# Redesigning a nanobody against a red algal sulfhydryl oxidase

The target was a sulfhydryl oxidase from Rhodophyta, possibly a single domain of it: MQAVAENDRMGGAKASDGAGAESSEENAVDRETLGRATWTFLHTLAAAYPERPSVERQRKTSLFMTLFAELYPCETCADGFQEIVANHPPRTQSNAAFARWMCEVHNEVNVSIGKPVYDCSRASERWGTCESCKGHEKELDDFLSIANLPGGAKSKK

The starting nanobody, numbered sequentially like the target, was: QVQLQESGGGLVQAGGSLKLSCTASGLTSSIHAMGWFRQIARKKREFVASISTDDGSTNYLDSVKGRFIISRDDAKNTLYLQMNSLKPEDTAVYYCAAGVGILKSTDESRYQYWGQGTQVTVSS

All structures and effects on binding described here were computed rather than measured.

## CDR3 on the target's helices, with CDR1 alongside

The first candidate combined H32Y, L103I and R110N, and its predicted affinity was far lower than the starting design's. In the binder, His32 had hydrogen-bonded to the target's Glu104, Leu103 had rested on its Glu83, Ile84, Asn87 and Glu108, and Arg110 had formed a salt bridge with Glu108. Asparagine cannot supply that charge, but with no reliable pose for the candidate, the cause stayed uncertain.

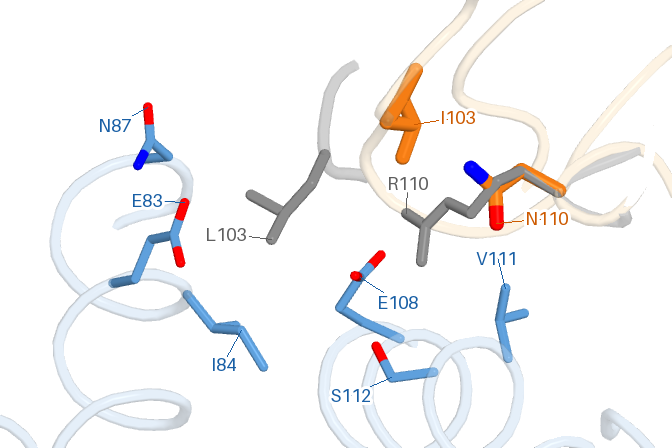
L103I and R110N overlaid on the earlier pose near target Glu83, Ile84, Asn87 and Glu108, with old side chains gray, new ones orange and target residues blue. The close-ups each come from a single predicted structure, whose polar contacts are dashed; a bond that most other predictions lack is treated as absent in the text.

S29A, S30T and G101L together were expected to hurt, and gave no dependable complex. Binder Ser29 and Gly101 had only grazed the target, whereas Ser30 had hydrogen-bonded to its Asp119 and Cys120 backbone. Threonine keeps the hydroxyl, so its added branch or either of the other changes could have been responsible.

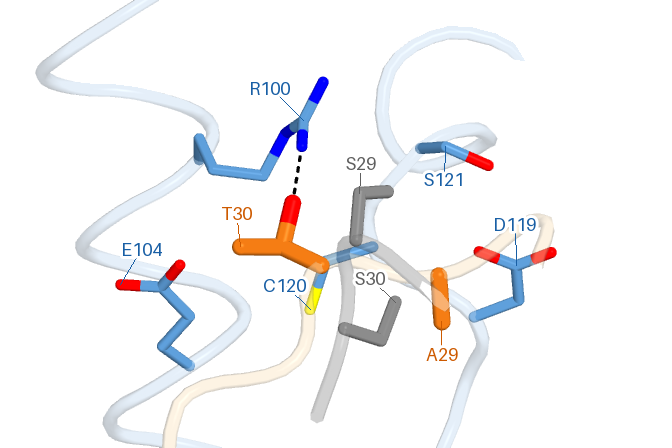
S30T and S29A beside target Arg100, Glu104, Asp119, Cys120 and Ser121.

Pairing G101W with L103I was far inferior by the score. Binder Gly101 had lain close to the target's Glu108 and Val111, perhaps leaving no room for an indole, and isoleucine moved the branch at 103 nearer the backbone. No trustworthy pose emerged to test either idea.

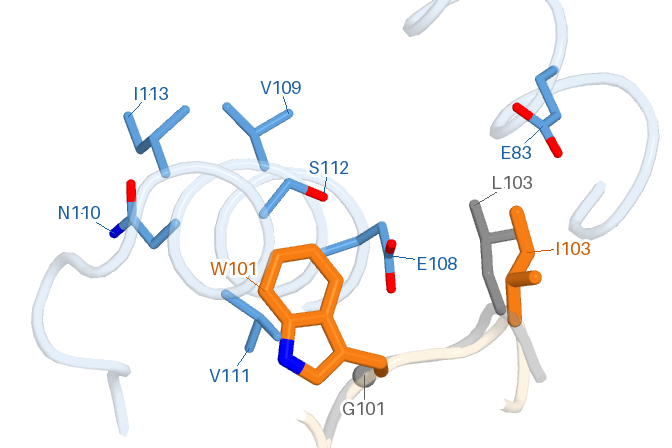
L103I and G101W overlaid on the earlier pose, near target Glu83, Glu108 and Val111.

With S29A and R110Y, predicted affinity fell sharply and the binder could not be placed reliably. Its Arg110 had both paired with the target's Glu108 and leaned on Val111. Tyrosine offers a packing surface but no positive charge, making the salt bridge a plausible loss.

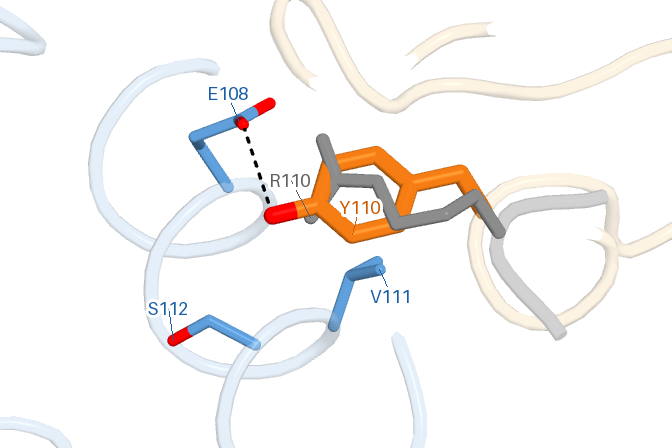
R110Y beside target Glu108, Val111 and Ser112.

S29R with G101S was also expected to hurt badly, and its pose was uncertain. Binder residue 29 had sat near the target's Arg100, where another arginine might be repelled. At 101, even a small side chain could have restricted a backbone shape that glycine allows.

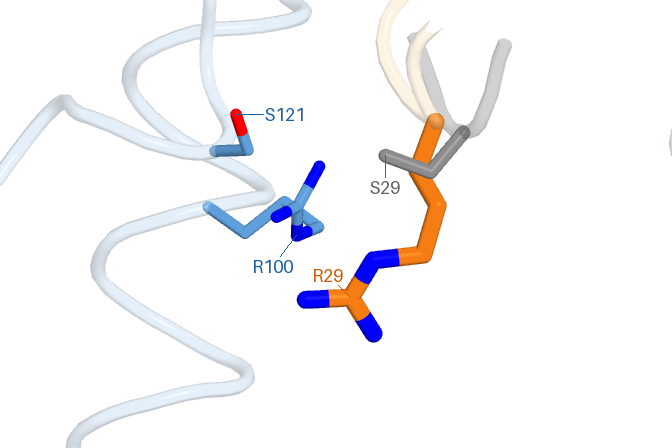
S29R beside target Arg100 and Ser121.

The combination of L27M, S30N and L103M had much higher predicted affinity and became the best design so far. Binder Met27 lay against the target's Asp119, as leucine had. Asn30 kept serine's hydrogen bonds to Asp119 and the Cys120 backbone while adding packing on Asp119. Met103 retained all of leucine's partners, including the backbone hydrogen bond to Glu108.

Next door, binder Ile102 gained a backbone hydrogen bond to the target's His88 and packing on Glu104. A flexible, unbranched methionine may have let CDR3 settle more closely, although the three changes shared the credit.

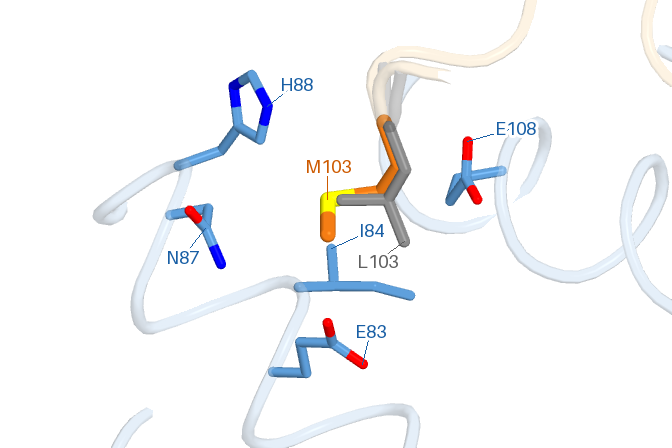
L103M among target Glu83, Ile84, Asn87, His88 and Glu108.

N30S with H32F was inferior by the score to this new design. Binder Ser30 kept the hydrogen bonds but gave up the packing on the target's Asp119, while Phe32 touched His88 as well as Glu104. In CDR3, Ile102 lost its bond to His88 and Met103 its contact with Ile84, suggesting that changes in CDR1 could unsettle the neighbouring loop.

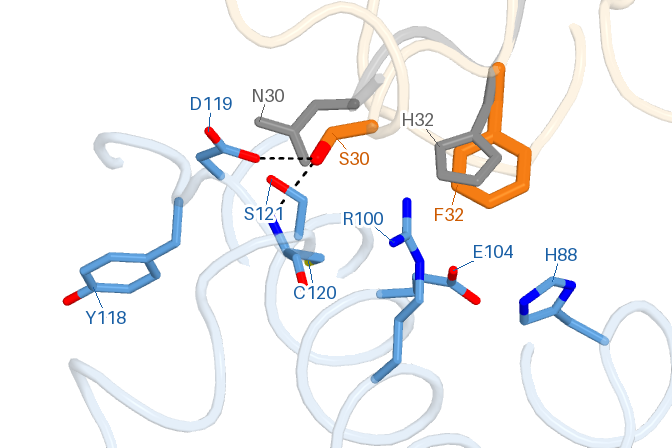
N30S and H32F near target His88, Glu104, Asp119 and Cys120.

Predicted affinity was far lower for H32L with M103Y, which had no convincing pose. Leucine put a purely nonpolar group where binder His32 had met the target's acidic Glu104. Tyrosine's rigid ring may also have fitted poorly where Met103 had stretched across Glu83, Ile84 and Asn87.

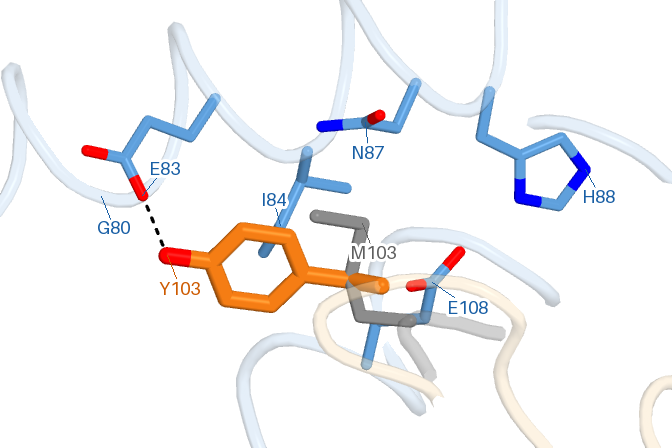
M103Y near target Glu83, Ile84, Asn87 and Glu108.

V100K and M103D together were expected to hurt greatly. Both put charges at packing positions, since binder Val100 had rested on the target's Val117 and Met103 partly on Ile84. Aspartate would also face Glu83 and Glu108, though repulsion remained an inference without a credible complex.

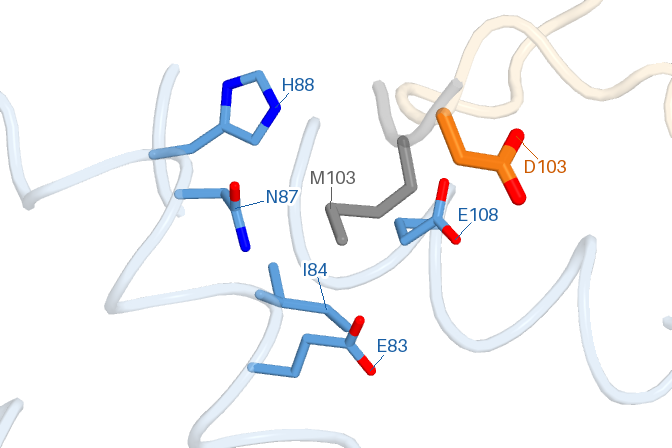
M103D overlaid on the earlier pose among target Glu83, Ile84, Asn87 and Glu108.

A candidate carrying H32Y, I102F and R110L was far inferior by the score and lacked a reliable pose. Binder Ile102 had nestled among the target's His88, Glu104, Val105 and Glu108, a site that two new aromatic rings might crowd. Leucine at 110 also removed the charge that had paired with Glu108.

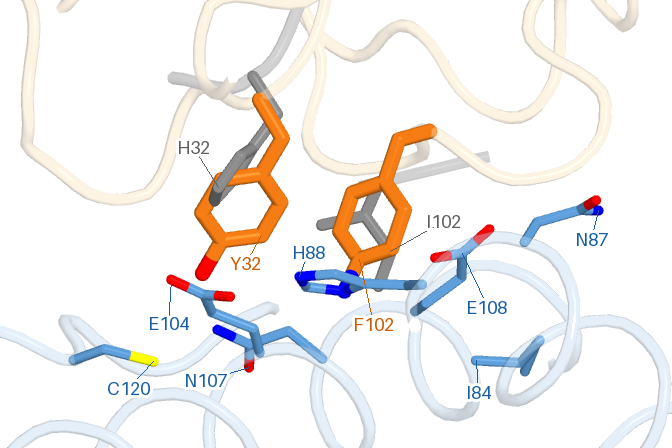
I102F and H32Y near target His88, Glu104 and Glu108.

## The base of CDR3 and the patch around target Glu104

S52F, Y111F and Y113F were expected to help, and were carried forward. None of these binder positions had made steady contact before, and Phe52 in CDR2 and Phe111 still made none. Phe113, however, now packed on the target's Val117, a nonpolar partner that plausibly suited a ring without a hydroxyl. Binder Asn30 also gained packing on Cys120, while His32 drew away from Glu104. The contributions could not be separated.

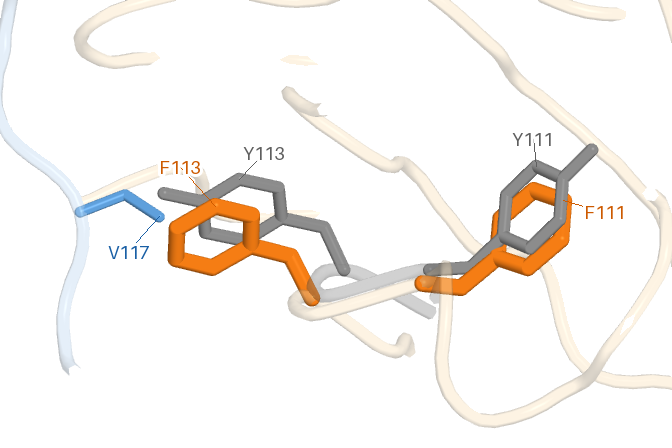
Y113F and Y111F, shown with target Val117.

Adding H32K and Q112N raised predicted affinity again, making this the best design so far. Where binder His32 had only brushed the target's Glu104, Lys32 packed against it and formed a salt bridge, despite coming near the positive Arg100. Binder Asn112 gave up glutamine's packing on the target's Val111, and binder Val100 regained contact with Asn107. The salt bridge was the likeliest benefit, though lysine was never tested alone.

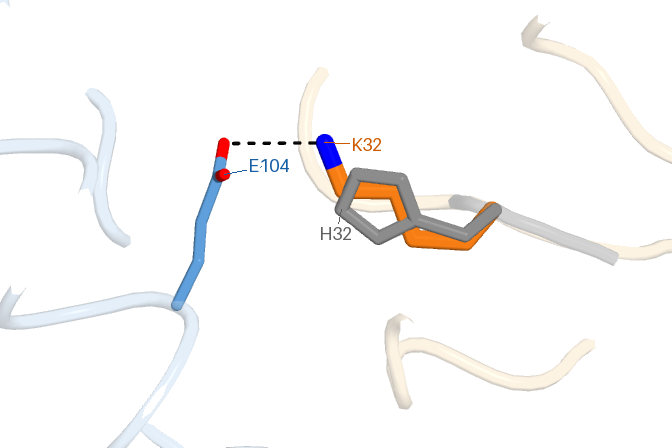
H32K beside target Glu104.

## Around target Glu108 and Val117

G101R, N112Q and F113Y together were far inferior by the score, with no dependable pose. Two of these restored original binder residues, including a hydroxyl on the ring that had met the target's Val117. Arginine at 101 might have been expected to suit the nearby Glu108, but its bulk, or the loss of glycine's flexibility, may have mattered more.

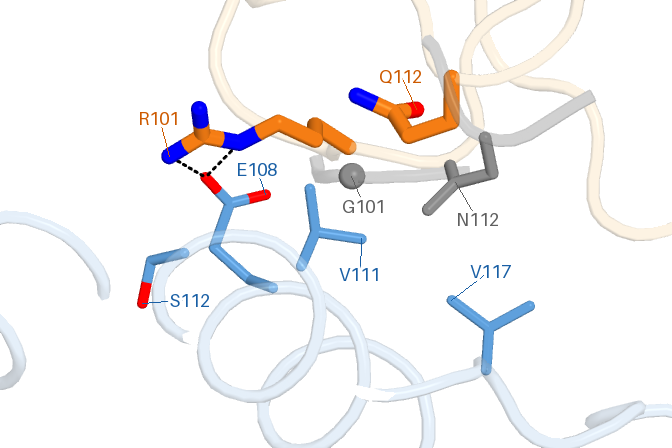
G101R and N112Q near target Glu108, Val111, Ser112 and Val117.

For S29D, M103R and S105T, predicted affinity was lower. Binder Asp29 kept serine's backbone hydrogen bond to the target's Arg100, adding a salt bridge there and packing on Ser121. Arg103 held on to Glu108 but lost methionine's contacts with Glu83, Ile84 and Asn87, and position 105 made no steady contact in either form. The lost packing probably outweighed the new charge pair.

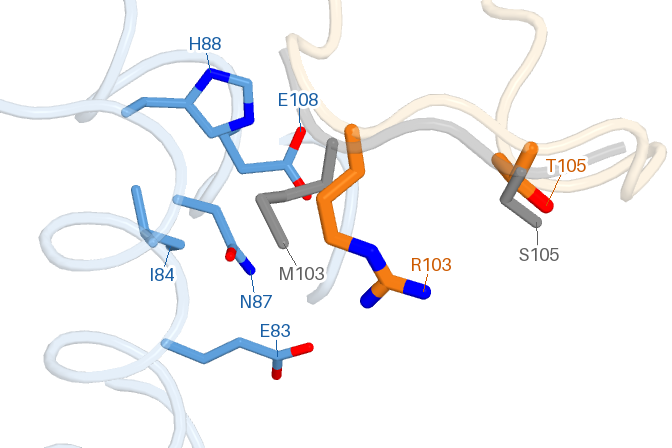
M103R and S105T near target Glu83, Ile84, Asn87 and Glu108.

The set G101Q, R110K and F113Y was expected to hurt severely and left the pose unresolved. Binder Arg110 had engaged the target's Glu108, Val111 and Ser112, the last through a hydrogen bond. Lysine keeps the charge but lacks arginine's broad hydrogen-bonding head. Still, replacing Gly101 or Phe113 could equally have explained the result.

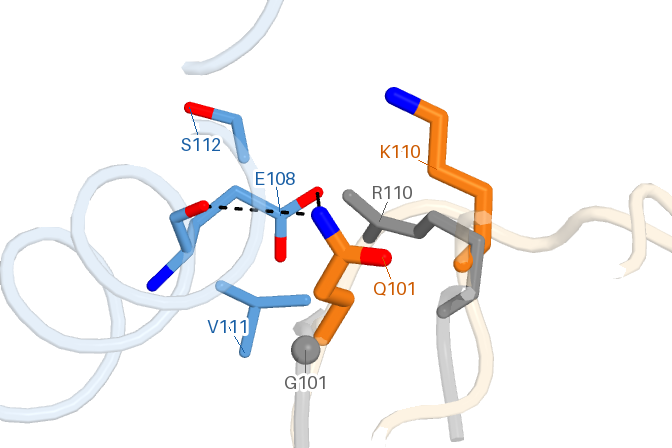
R110K and G101Q beside target Glu108, Val111 and Ser112.

Predicted affinity dropped steeply with R110G, N112K and F113Y, and again no firm pose was found. Glycine removed the binder side chain that had reached the target's Glu108, Val111 and Ser112. Lysine at binder position 112 added charge near the target's nonpolar Val111 and Val117, and tyrosine made the ring at 113 more polar.

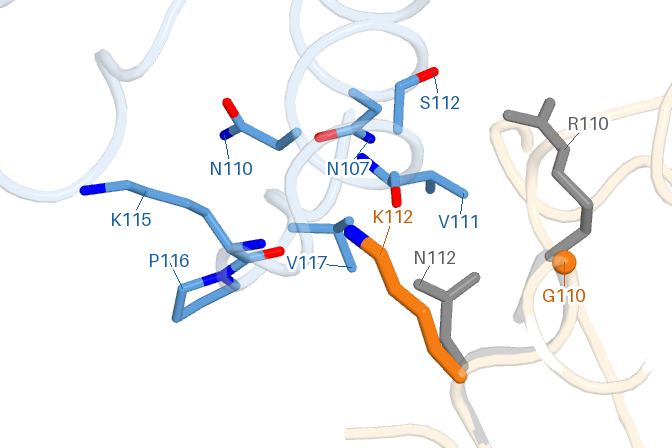
R110G and N112K overlaid on the earlier pose near target Val111, Ser112 and Val117.

S29Q with M103N proved far inferior by the score, without a trustworthy complex. Binder Ser29 had bonded to the target's Arg100 through its backbone, which glutamine could in principle do too. Suspicion therefore fell more on the short, polar Asn103, a poor substitute for methionine's reach across the target's Glu83, Ile84 and Asn87.

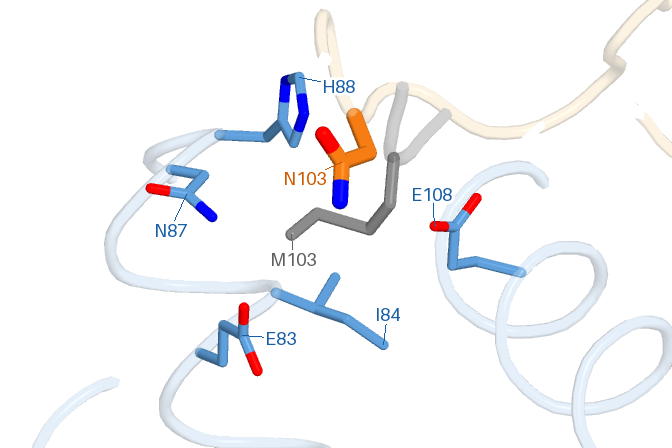
M103N among target Glu83, Ile84, Asn87, His88 and Glu108.

## What this surface asks of a binder

The best design overall carried L27M, S30N, H32K, S52F, L103M, Y111F, Q112N and Y113F. Its predicted affinity was far higher than the starting design's, and its interface was modelled with confidence.

Its sequence was: QVQLQESGGGLVQAGGSLKLSCTASGMTSNIKAMGWFRQIARKKREFVASIFTDDGSTNYLDSVKGRFIISRDDAKNTLYLQMNSLKPEDTAVYYCAAGVGIMKSTDESRFNFWGQGTQVTVSS

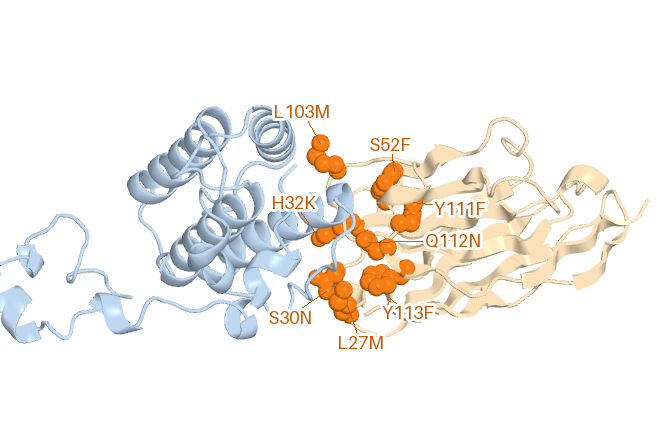
The whole final complex, with the target pale blue, the binder pale orange and side chains that differ from the start as orange spheres.

In CDR3, the predictions favored nonpolar side chains: Val100 on the target's Asn107 and Val117, Ile102 between His88 and Glu108, a flexible Met103 across Glu83, Ile84 and Asn87, and Phe113 on Val117. The target's Glu108 was the hub, taking backbone hydrogen bonds from binder residues 102 and 103 and a salt bridge from Arg110. In CDR1, they favored Met27 against the target's Tyr118 and Asp119, a hydrogen-bonding Asn30 at Asp119 and Cys120, and a positive Lys32 facing Glu104.

The predictions disfavored every candidate that replaced binder Gly101, Arg110 or Ser29. The same held for aromatic or aliphatic replacements at 32, and for isoleucine, tyrosine or short polar or charged residues at 103. Because changes always came in groups, these were patterns rather than isolated effects. They pointed toward keeping the glycine and the packing of CDR3 intact, with positive charges at 32 and 110 to meet the target's glutamates.